Editing an antibody Fv against zinc finger protein 346

A lysine projects from a loop of zinc finger protein 346 from Hymenochirus, and in the starting model two antibody aspartates meet its charge. The surrounding site is mostly loop, with helices at its edge.

Target sequence: MADAFGSCGTAELPVGKEAVNRLIKENKHIFSDSQCKVCSAVLISESQKLAHYQSRKHANKYRRYMEIHQGEDFGLPKKLKTVS

Starting Fv: VH: DVQLQESGPSLVKPSQTLSLTCSVTGDSIDIDTWSWIRKFPGNRLEYMGFVNDDGQTYYNPSLKSRISITRDTSKNQYYLDLNSVTTEDTATYYCANVLGDYWGQGTLVTVSA VL: DIVLTQSPATLSVTPGNSVSLSCRASQSVSSNVHWYQQKSHESPRLLIKYASERLSGIPSRFSGSGSGTDFTLSINSVETEDFGMYFCQQLQQLPLTFGGGTKLEIK

Predicted starting complex, target first:
């Protein structure tokens, strides 16, 4: 029900390696161990990866990305995100 | 599962450009950062550089700006160009993801007159 | 560049015995070391990532330890399939660098 239109899994910063790995696994189109496309970040060391994905700056950009690309998450036309 | 395969010439003349292709195949290919590494005679490995999904690159300063790494996302391919080669560029060239989970089988390139 | 020094260069061992391979970094790399095995005419195979994380499918006789500058790959009860080259790699900073390798050979 809420899955169709709701925003789920937002709000809290991931804490710890397992939470970061889960975030990456759930968003493999935009996140990897070596790159965050939302923030245009290059990540190589484990500490860079964890610090980046646990940061408030990342969380804010990710939330904004999800708001803009809502239609793409459901396969909807991209133009919905540009008209407001 | 992801597979990488290098292709290109096995013999290049000095002063020419060495050009290699890495083809990435698999059922589901996540975004990643794709690297070139070479192994010299005598088992010395050198990290050459990478390109990621957004086209951001890194090149090892040791290559003195002779290197270019590019990609074609639509073909799932990325490329190495190494300019002005000498016999000291003779090596086995590998493509791999930056964290080393996936490697191609390697291709021996000999630079010889 | 961060230099990785692997020792010994060659290690001769009888199958069934245990060995330790050393990798020493010229400056701290935290736990950002990967270990690879490379057999003749094959590509490198990742065994251990981030000093101690064994990859799925790697036999439990392989283990990694260390942090900072001193790292160890341990192989308990070496099997004949384990002979070949072993490389460490640091991922702390660019350029990524590899050690010179340790050749594990039959005694």
């Amino acid at each position: 029900m809420a899955d169709a239109f709701g925003s789920c899994g937002t709000a809290e910063l991931p804490v710890g390696k397992e939470a970061v790995n889960r975030l990456i696994k759930e968003n493999k189109h935009i996140f990897s161990d070596s790159q965050c496309k939302v923030c245009s970040a290059v990540l190589i060391s484990e500490s860079q990866k964890l610090a980046h994905y646990q940061s408030r700056k990342h969380a804010n950009k990710y939330r904004r990305y999800m708001e803009i690309h809502q239609g793409e998450d459901f396969g909807l036309p991209k133009k919905l995100k540009t008209v407001s | 599962d992801v597979q990488l395969q290098e292709s290109g010439p096995s013999l290049v003349k000095p002063s020419q450009t060495l050009s290699l292709t890495c083809s990435v195949t698999g059922d589901s290919i996540d975004i990643d950062t794709w690297s070139w590494i070479r192994k010299f005679p005598g088992n010395r490995l050198e990290y050459m550089g990478f390109v990621n999904d957004d086209g951001q690159t890194y090149y090892n300063p040791s290559l003195k700006s002779r290197i270019s790494i590019t990609r074609d996302t639509s073909k799932n391919q990325y490329y190495l160009d190494l300019n002005s080669v000498t016999t000291e560029d003779t090596a086995t060239y590998y493509c791999a993801n930056v964290l080393g989970d996936y490697w191609g089988q390697g291709t021996l390139v000999t630079v010889s007159a | 560049d961060i230099v990785l020094t692997q020792s010994p260069a060659t290690l001769s061992v009888t199958p069934g015995n245990s060995v330790s391979l050393s990798c020493r970094a010229s400056q701290s790399v935290s736990s950002n070391v990967h270990w690879y095995q490379q057999k003749s005419h094959e590509s490198p195979r990742l065994l251990i990532k981030y000093a101690s994380e064994r990859l799925s499918g790697i036999p439990s006789r392989f283990s990694g330890s260390g942090s900072g500058t001193d790292f160890t790959l341990s192989i308990n009860s070496v099997e004949t399939e384990d002979f070949g080259m072993y490389f460490c790699q640091q991922l702390q900073q660019l350029p990524l660098t590899f050690g010179g390798g340790t050749k594990l050979e039959i005694k």

Residues are numbered sequentially along each chain, with antibody residues called heavy or light. Every structure and every effect on binding described here is computed rather than measured.

The lysine is target Lys37, and its partners are heavy Asp53 and Asp54. Nearby, heavy Ile31 lies along target His29 to Phe31, while the light chain covers target Ile44 to Glu46 and reaches target Lys17. Each variant is made from, and compared with, the best design so far, called the reference.

1. Light L96M replaces a CDR-L3 leucine that only grazes target Ile44. The variant is expected to be a weaker binder, and its placement on the target is uncertain. So slight a contact explains little, though flexible methionine may support the loop less well than branched leucine.

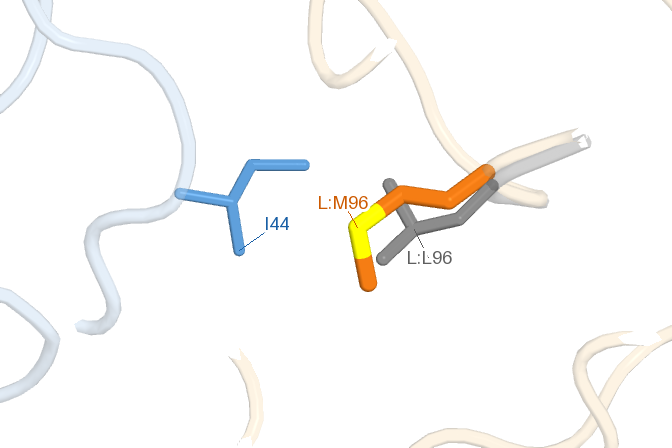
Light L96M beside target Ile44, with the old side chain gray, the new one orange and target residues blue. These views use one predicted model apiece and draw its polar contacts as dashes; some don't hold up in repeat predictions, and the text doesn't count them.

2. Heavy D54E + heavy L99Y + light Y50L + light E53P alters both chains. Heavy Asp54 bonds to target Gln35 and Lys37, heavy Leu99 rests on target Asp33, light Tyr50 lies against target Glu46, and light Glu53 pairs with target Lys17. Weaker binding is expected, with no reliable binding geometry. Proline cannot keep the salt bridge, but no single edit can be blamed.

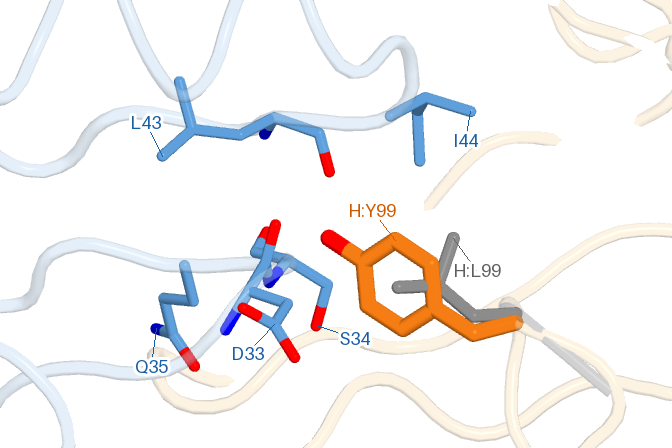
Heavy L99Y, laid onto the reference pose, with target Asp33, Ser34, Gln35, Leu43 and Ile44.

3. Light L91K puts a charge in place of a CDR-L3 leucine packed against target Ile44. This variant is expected to bind more weakly, and its position is unresolved. While that hydrophobic contact exists, lysine is probably a poor substitute.

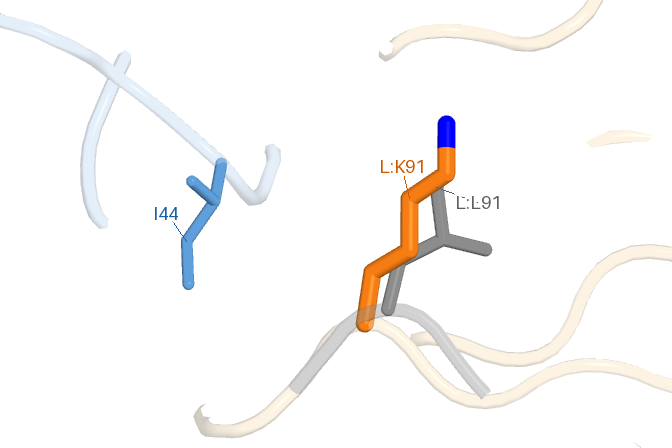
Light L91K beside target Ile44.

4. Light N32D changes a CDR-L1 asparagine that touches target Ser45 and hydrogen-bonds to the backbone of target Glu46. The result is expected to be a stronger binder and becomes the reference. Aspartate keeps both contacts as the pose shifts. A carboxylate may accept the backbone hydrogen bond better, an advantage that would have to outweigh any repulsion from Glu46.

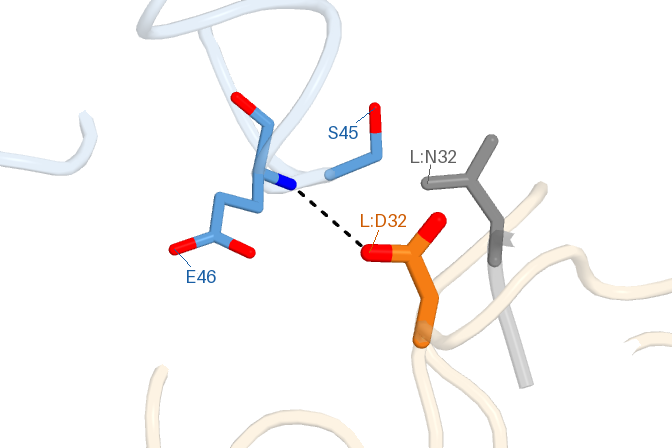
Light N32D with target Ser45 and Glu46.

5. Heavy D53N neutralizes a CDR-H2 aspartate that forms a salt bridge with target Lys37 and a backbone hydrogen bond to target Gln35. The expectation is a weaker binder. No dependable pose emerges, but since asparagine nearly matches aspartate in shape, the missing charge is the likely cause.

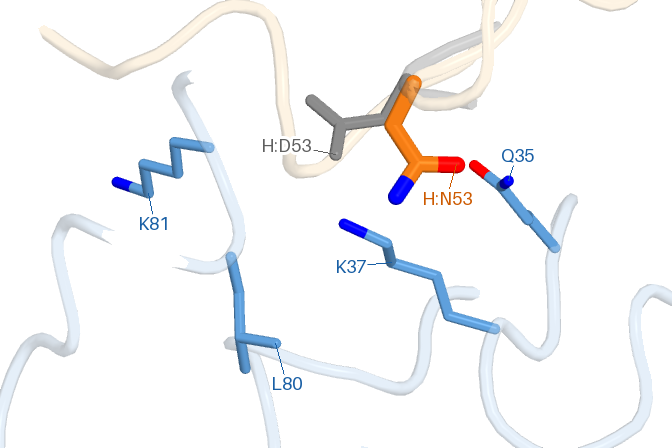
Heavy D53N, laid onto the reference pose, with target Gln35, Lys37, Leu80 and Lys81.

6. Heavy S28Y enlarges a CDR-H1 serine that has no lasting contact with the target. The variant is expected to be a much weaker binder and cannot be placed with confidence. Lost contacts do not account for this; the ring may crowd the interface or disturb its own loop.

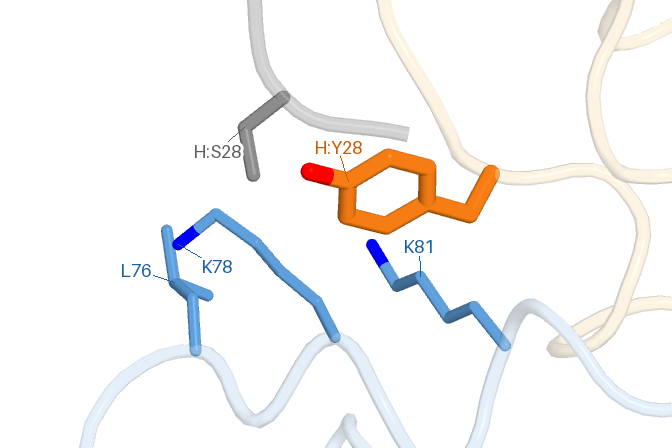
Heavy S28Y, laid onto the reference pose, with target Leu76, Lys78 and Lys81.

7. Heavy D53L makes the aspartate facing target Gln35 and Lys37 hydrophobic. Much weaker binding is expected, and the geometry is uncertain. Leucine offers lysine neither a countercharge nor a polar group, which may be why it fares worse than asparagine.

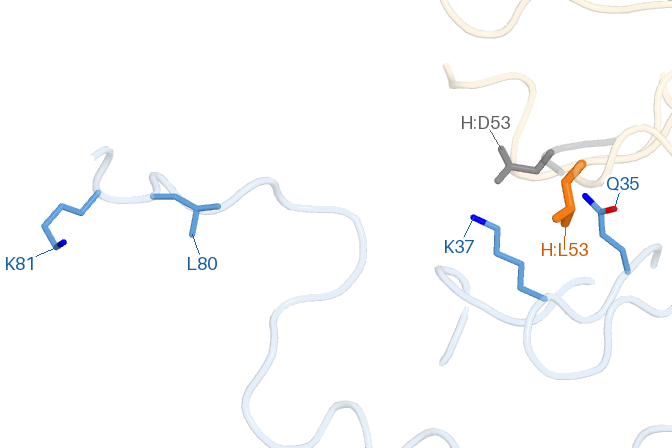
Heavy D53L with target Gln35, Lys37, Leu80 and Lys81.

8. Heavy I31S + F50Y + D53F + V98Y touches all three heavy CDRs. Ile31 covers target His29 to Ser32 and Lys37, Phe50 meets target Val42, Asp53 pairs with target Lys37, and Val98 meets target Ile44. The combination is expected to be a far weaker binder, without a settled pose. Losing the charge at heavy 53 fits the earlier results, although any of the edits could contribute.

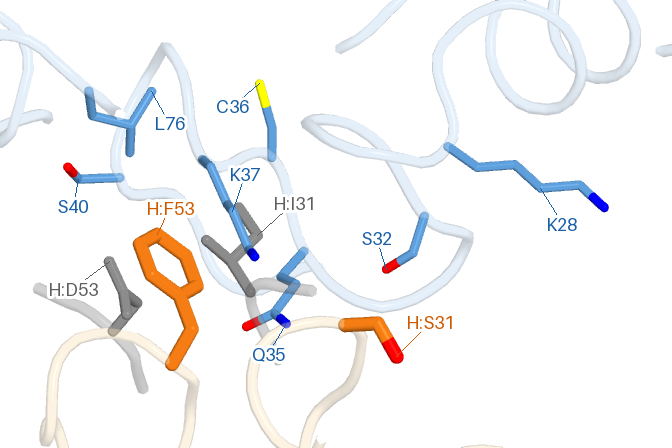
Heavy D53F and I31S with target Lys28, Ser32, Gln35, Cys36, Lys37, Ser40 and Leu76.

9. Heavy D54E, now alone, lengthens the aspartate that hydrogen-bonds to target Gln35 and forms a salt bridge with target Lys37. A much weaker binder is expected, with no trustworthy pose. The charge is unchanged, so the extra methylene probably carries the carboxylate out of register with its partners.

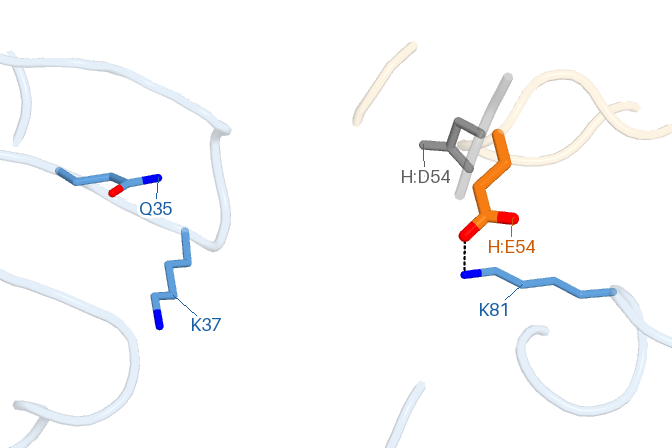
Heavy D54E with target Gln35, Lys37 and Lys81.

10. Light Y50F removes the hydroxyl from the CDR-L2 tyrosine lying against target Glu46. This variant is expected to bind far more weakly, and its placement is doubtful. The hydroxyl may suit these polar surroundings, but the reference shows no hydrogen bond from it to the target to explain the loss.

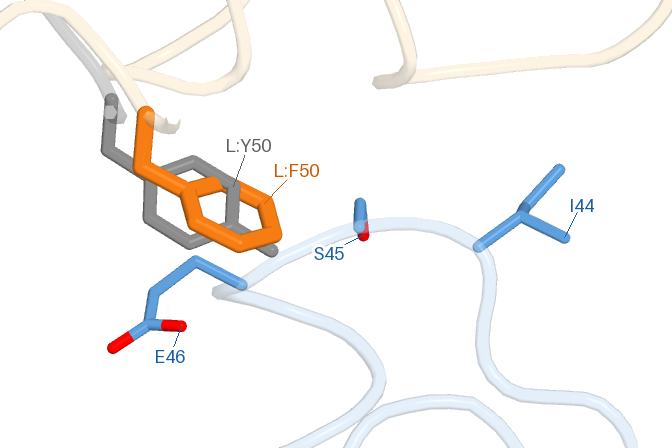
Light Y50F with target Ile44, Ser45 and Glu46.

11. Heavy S28R + D30N + I31Y + D54E centers on CDR-H1. Ser28 has no regular target partner, Asp30 pairs with target Lys28, Ile31 covers the target loop from His29, and Asp54 holds target Gln35 and Lys37. Binding is expected to be much weaker, and the complex is poorly defined. D54E alone does similar harm, so little can be said of the other edits.

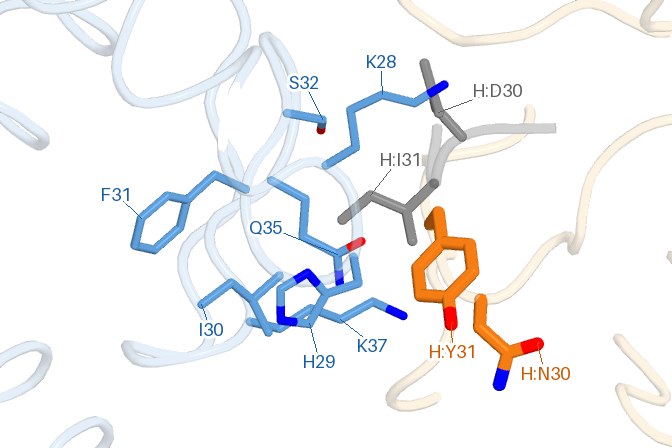
Heavy I31Y and D30N with target Lys28 to Ser32, Gln35 and Lys37.

12. Heavy G26S adds a small side chain at the start of CDR-H1, where glycine makes no persistent target contact. The variant is expected to be a much stronger binder and becomes the reference. Serine also stays clear of the target, but the pose shifts. Heavy Ile29 now meets target His29, and heavy Ile31 gains packing on target Gln35 and a backbone-to-backbone hydrogen bond with target Lys28. Heavy Val98 and light Leu91 lose their packing on target Ile44. Serine, less flexible than glycine, may favor a loop shape that fits better.

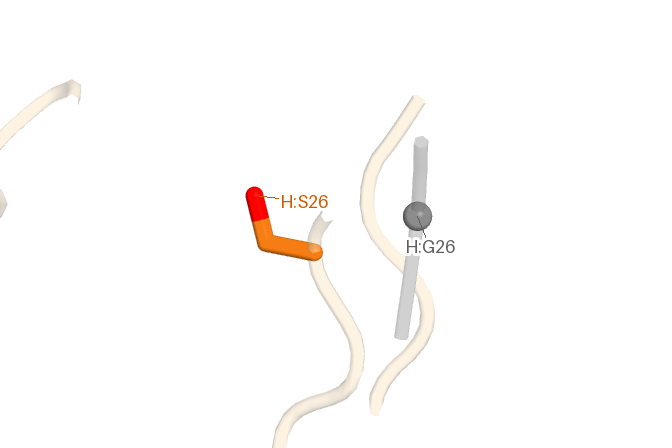
Heavy G26S, with no target residue near enough to be drawn.

13. Heavy L99F puts a ring in place of the CDR-H3 leucine resting on target Asp33. A far weaker binder is expected, and no clear pose is found. The space may be too tight for an aromatic side chain, which would also fit the tyrosine in variant 2.

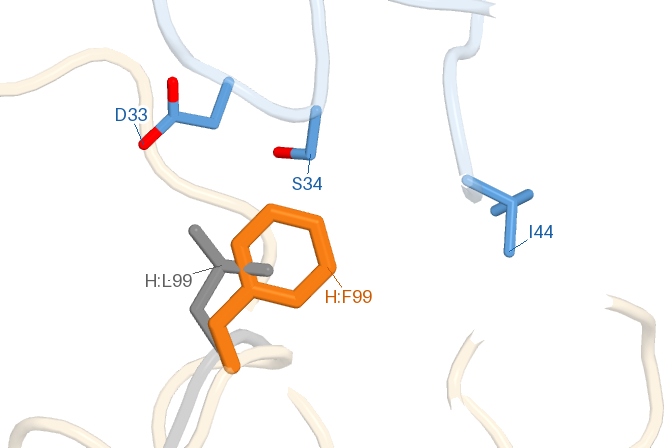
Heavy L99F, laid onto the reference pose, with target Asp33, Ser34 and Ile44.

14. Heavy T33R + heavy D53P + heavy V98M + light D32Y spans the site. Heavy Thr33 hydrogen-bonds to target Ser34, which heavy Val98 brushes; heavy Asp53 holds target Gln35 and Lys37; and light Asp32 meets target Ser45 and the Glu46 backbone. The variant is expected to bind much more weakly, with its orientation unresolved. Several short polar side chains disappear together, so their effects cannot be separated.

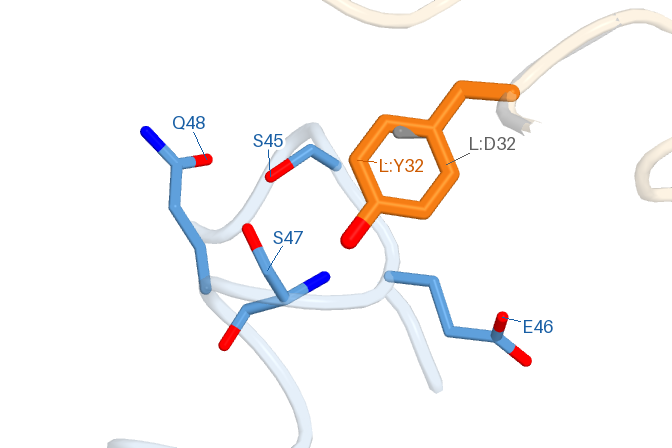
Light D32Y, laid onto the reference pose, with target Ser45, Glu46, Ser47 and Gln48.

15. Heavy D32E + heavy V98L + heavy D101T + light L91K changes peripheral residues. Heavy Asp32 skims target Gln35, heavy Val98 skims target Ser34, heavy Asp101 has no stable target contact, and light Leu91 skims target Ile44 and Ser45. Stronger binding is expected, and this variant becomes the reference. The new side chains make marginal contact at most. Light Tyr50 gains a hydrogen bond to target Asp33, while heavy Leu99 loses its packing there. No edit can be credited alone. Unlike in variant 3, lysine replaces a leucine already withdrawn from Ile44, which may make it tolerable.

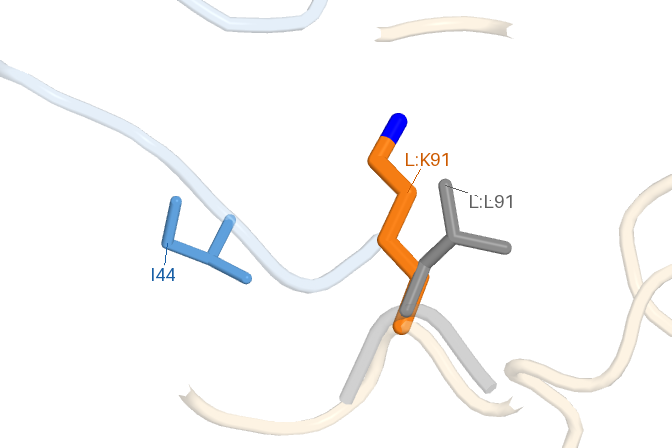
Light L91K beside target Ile44.

16. Heavy I29F enlarges a CDR-H1 isoleucine packed against target His29 and Pro77. Binding is expected to be about the same, so the reference stands. Phenylalanine only brushes target Lys28 and His29, suggesting that the original packing adds little.

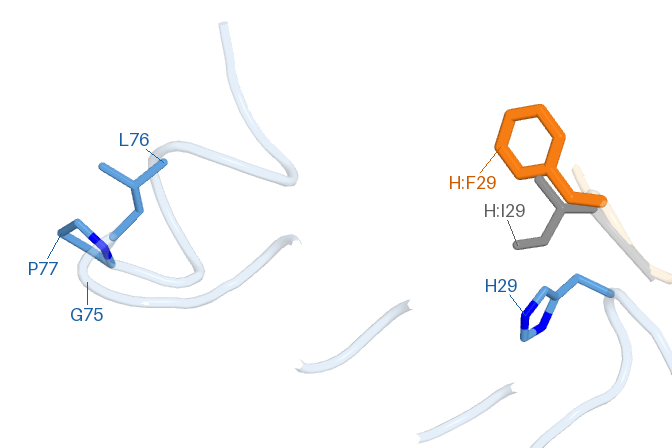
Heavy I29F with target His29, Gly75, Leu76 and Pro77.

17. Heavy I29V shortens the same isoleucine beside target His29 and Pro77. Here the expectation is an equivalent binder, and the edit is not kept. Valine likewise just grazes target Lys28 and His29, so the position seems to accept hydrophobic residues of different sizes.

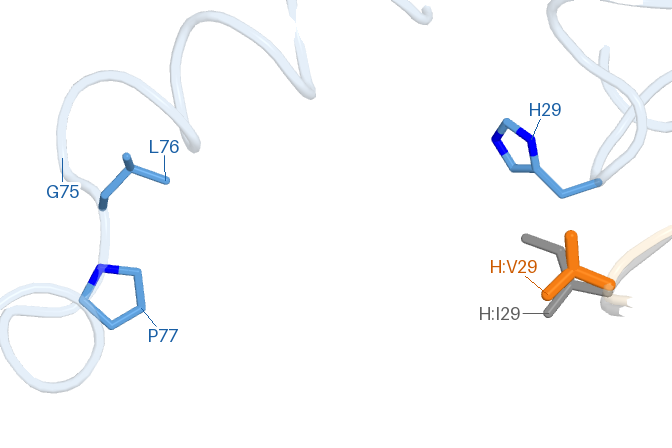
Heavy I29V with target His29, Gly75, Leu76 and Pro77.

18. Heavy I31V trims the isoleucine that covers target His29 to Ser32, Gln35 and Lys37 and bonds through its backbone to target Lys28. The variant is expected to be a weaker binder. Valine keeps these contacts except the one with target Phe31. Heavy Leu98 gains packing on target Ser34, and light Lys91 a hydrogen bond to the target Ile44 backbone, but these apparently do not make up for the shorter hydrophobic reach.

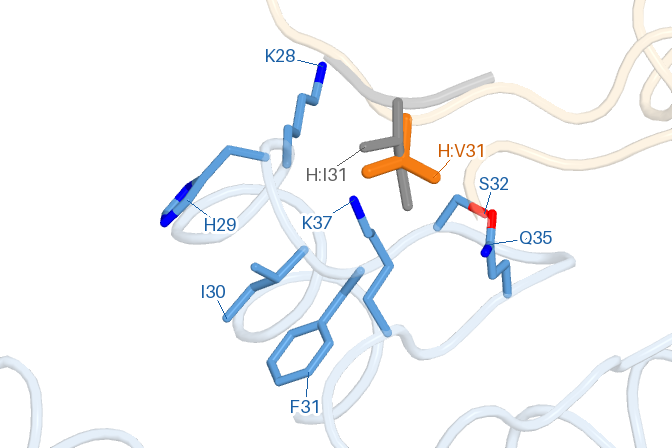
Heavy I31V with target Lys28 to Ser32, Gln35 and Lys37.

The best design is variant 15, carrying heavy G26S + D32E + V98L + D101T and light N32D + L91K. It is expected to be a much stronger binder than the starting Fv, and its interface is modelled with confidence.

Final Fv: VH: DVQLQESGPSLVKPSQTLSLTCSVTSDSIDIETWSWIRKFPGNRLEYMGFVNDDGQTYYNPSLKSRISITRDTSKNQYYLDLNSVTTEDTATYYCANLLGTYWGQGTLVTVSA VL: DIVLTQSPATLSVTPGNSVSLSCRASQSVSSDVHWYQQKSHESPRLLIKYASERLSGIPSRFSGSGSGTDFTLSINSVETEDFGMYFCQQKQQLPLTFGGGTKLEIK

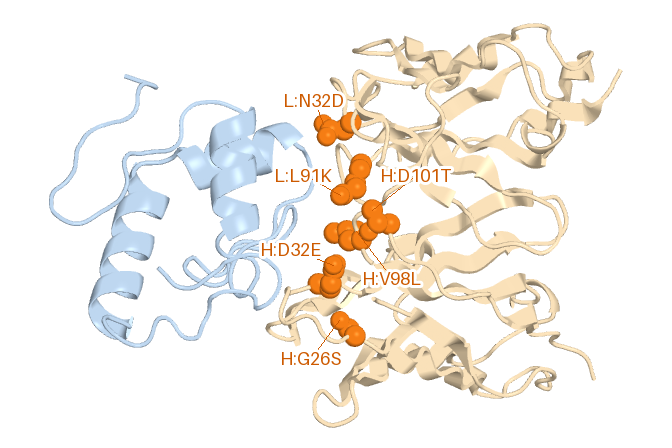
The final complex, with the target pale blue, the binder pale orange and side chains that differ from the start as orange spheres.

Against this target, the predictions favor aspartates at heavy 53 and 54 for target Lys37 and Gln35, and an isoleucine at heavy 31 that reaches target Phe31. They favor aspartate at light 32 against the target Glu46 backbone, tyrosine at light 50 by target Asp33 and Glu46, and serine at heavy 26, probably for loop shape.

Other contacts persist but are not tested singly. Heavy Asp30 and light Glu53 pair with target Lys28 and Lys17, and heavy Thr33 bonds to target Ser34. Heavy Phe50 and light Leu94 cover the hydrophobic patch of target Val42 and Ile44.

Heavy 29 appears tolerant of size. The predictions disfavor neutralizing heavy 53, lengthening heavy 54, shortening heavy 31, removing the light 50 hydroxyl, and placing aromatic rings at heavy 28 or 99.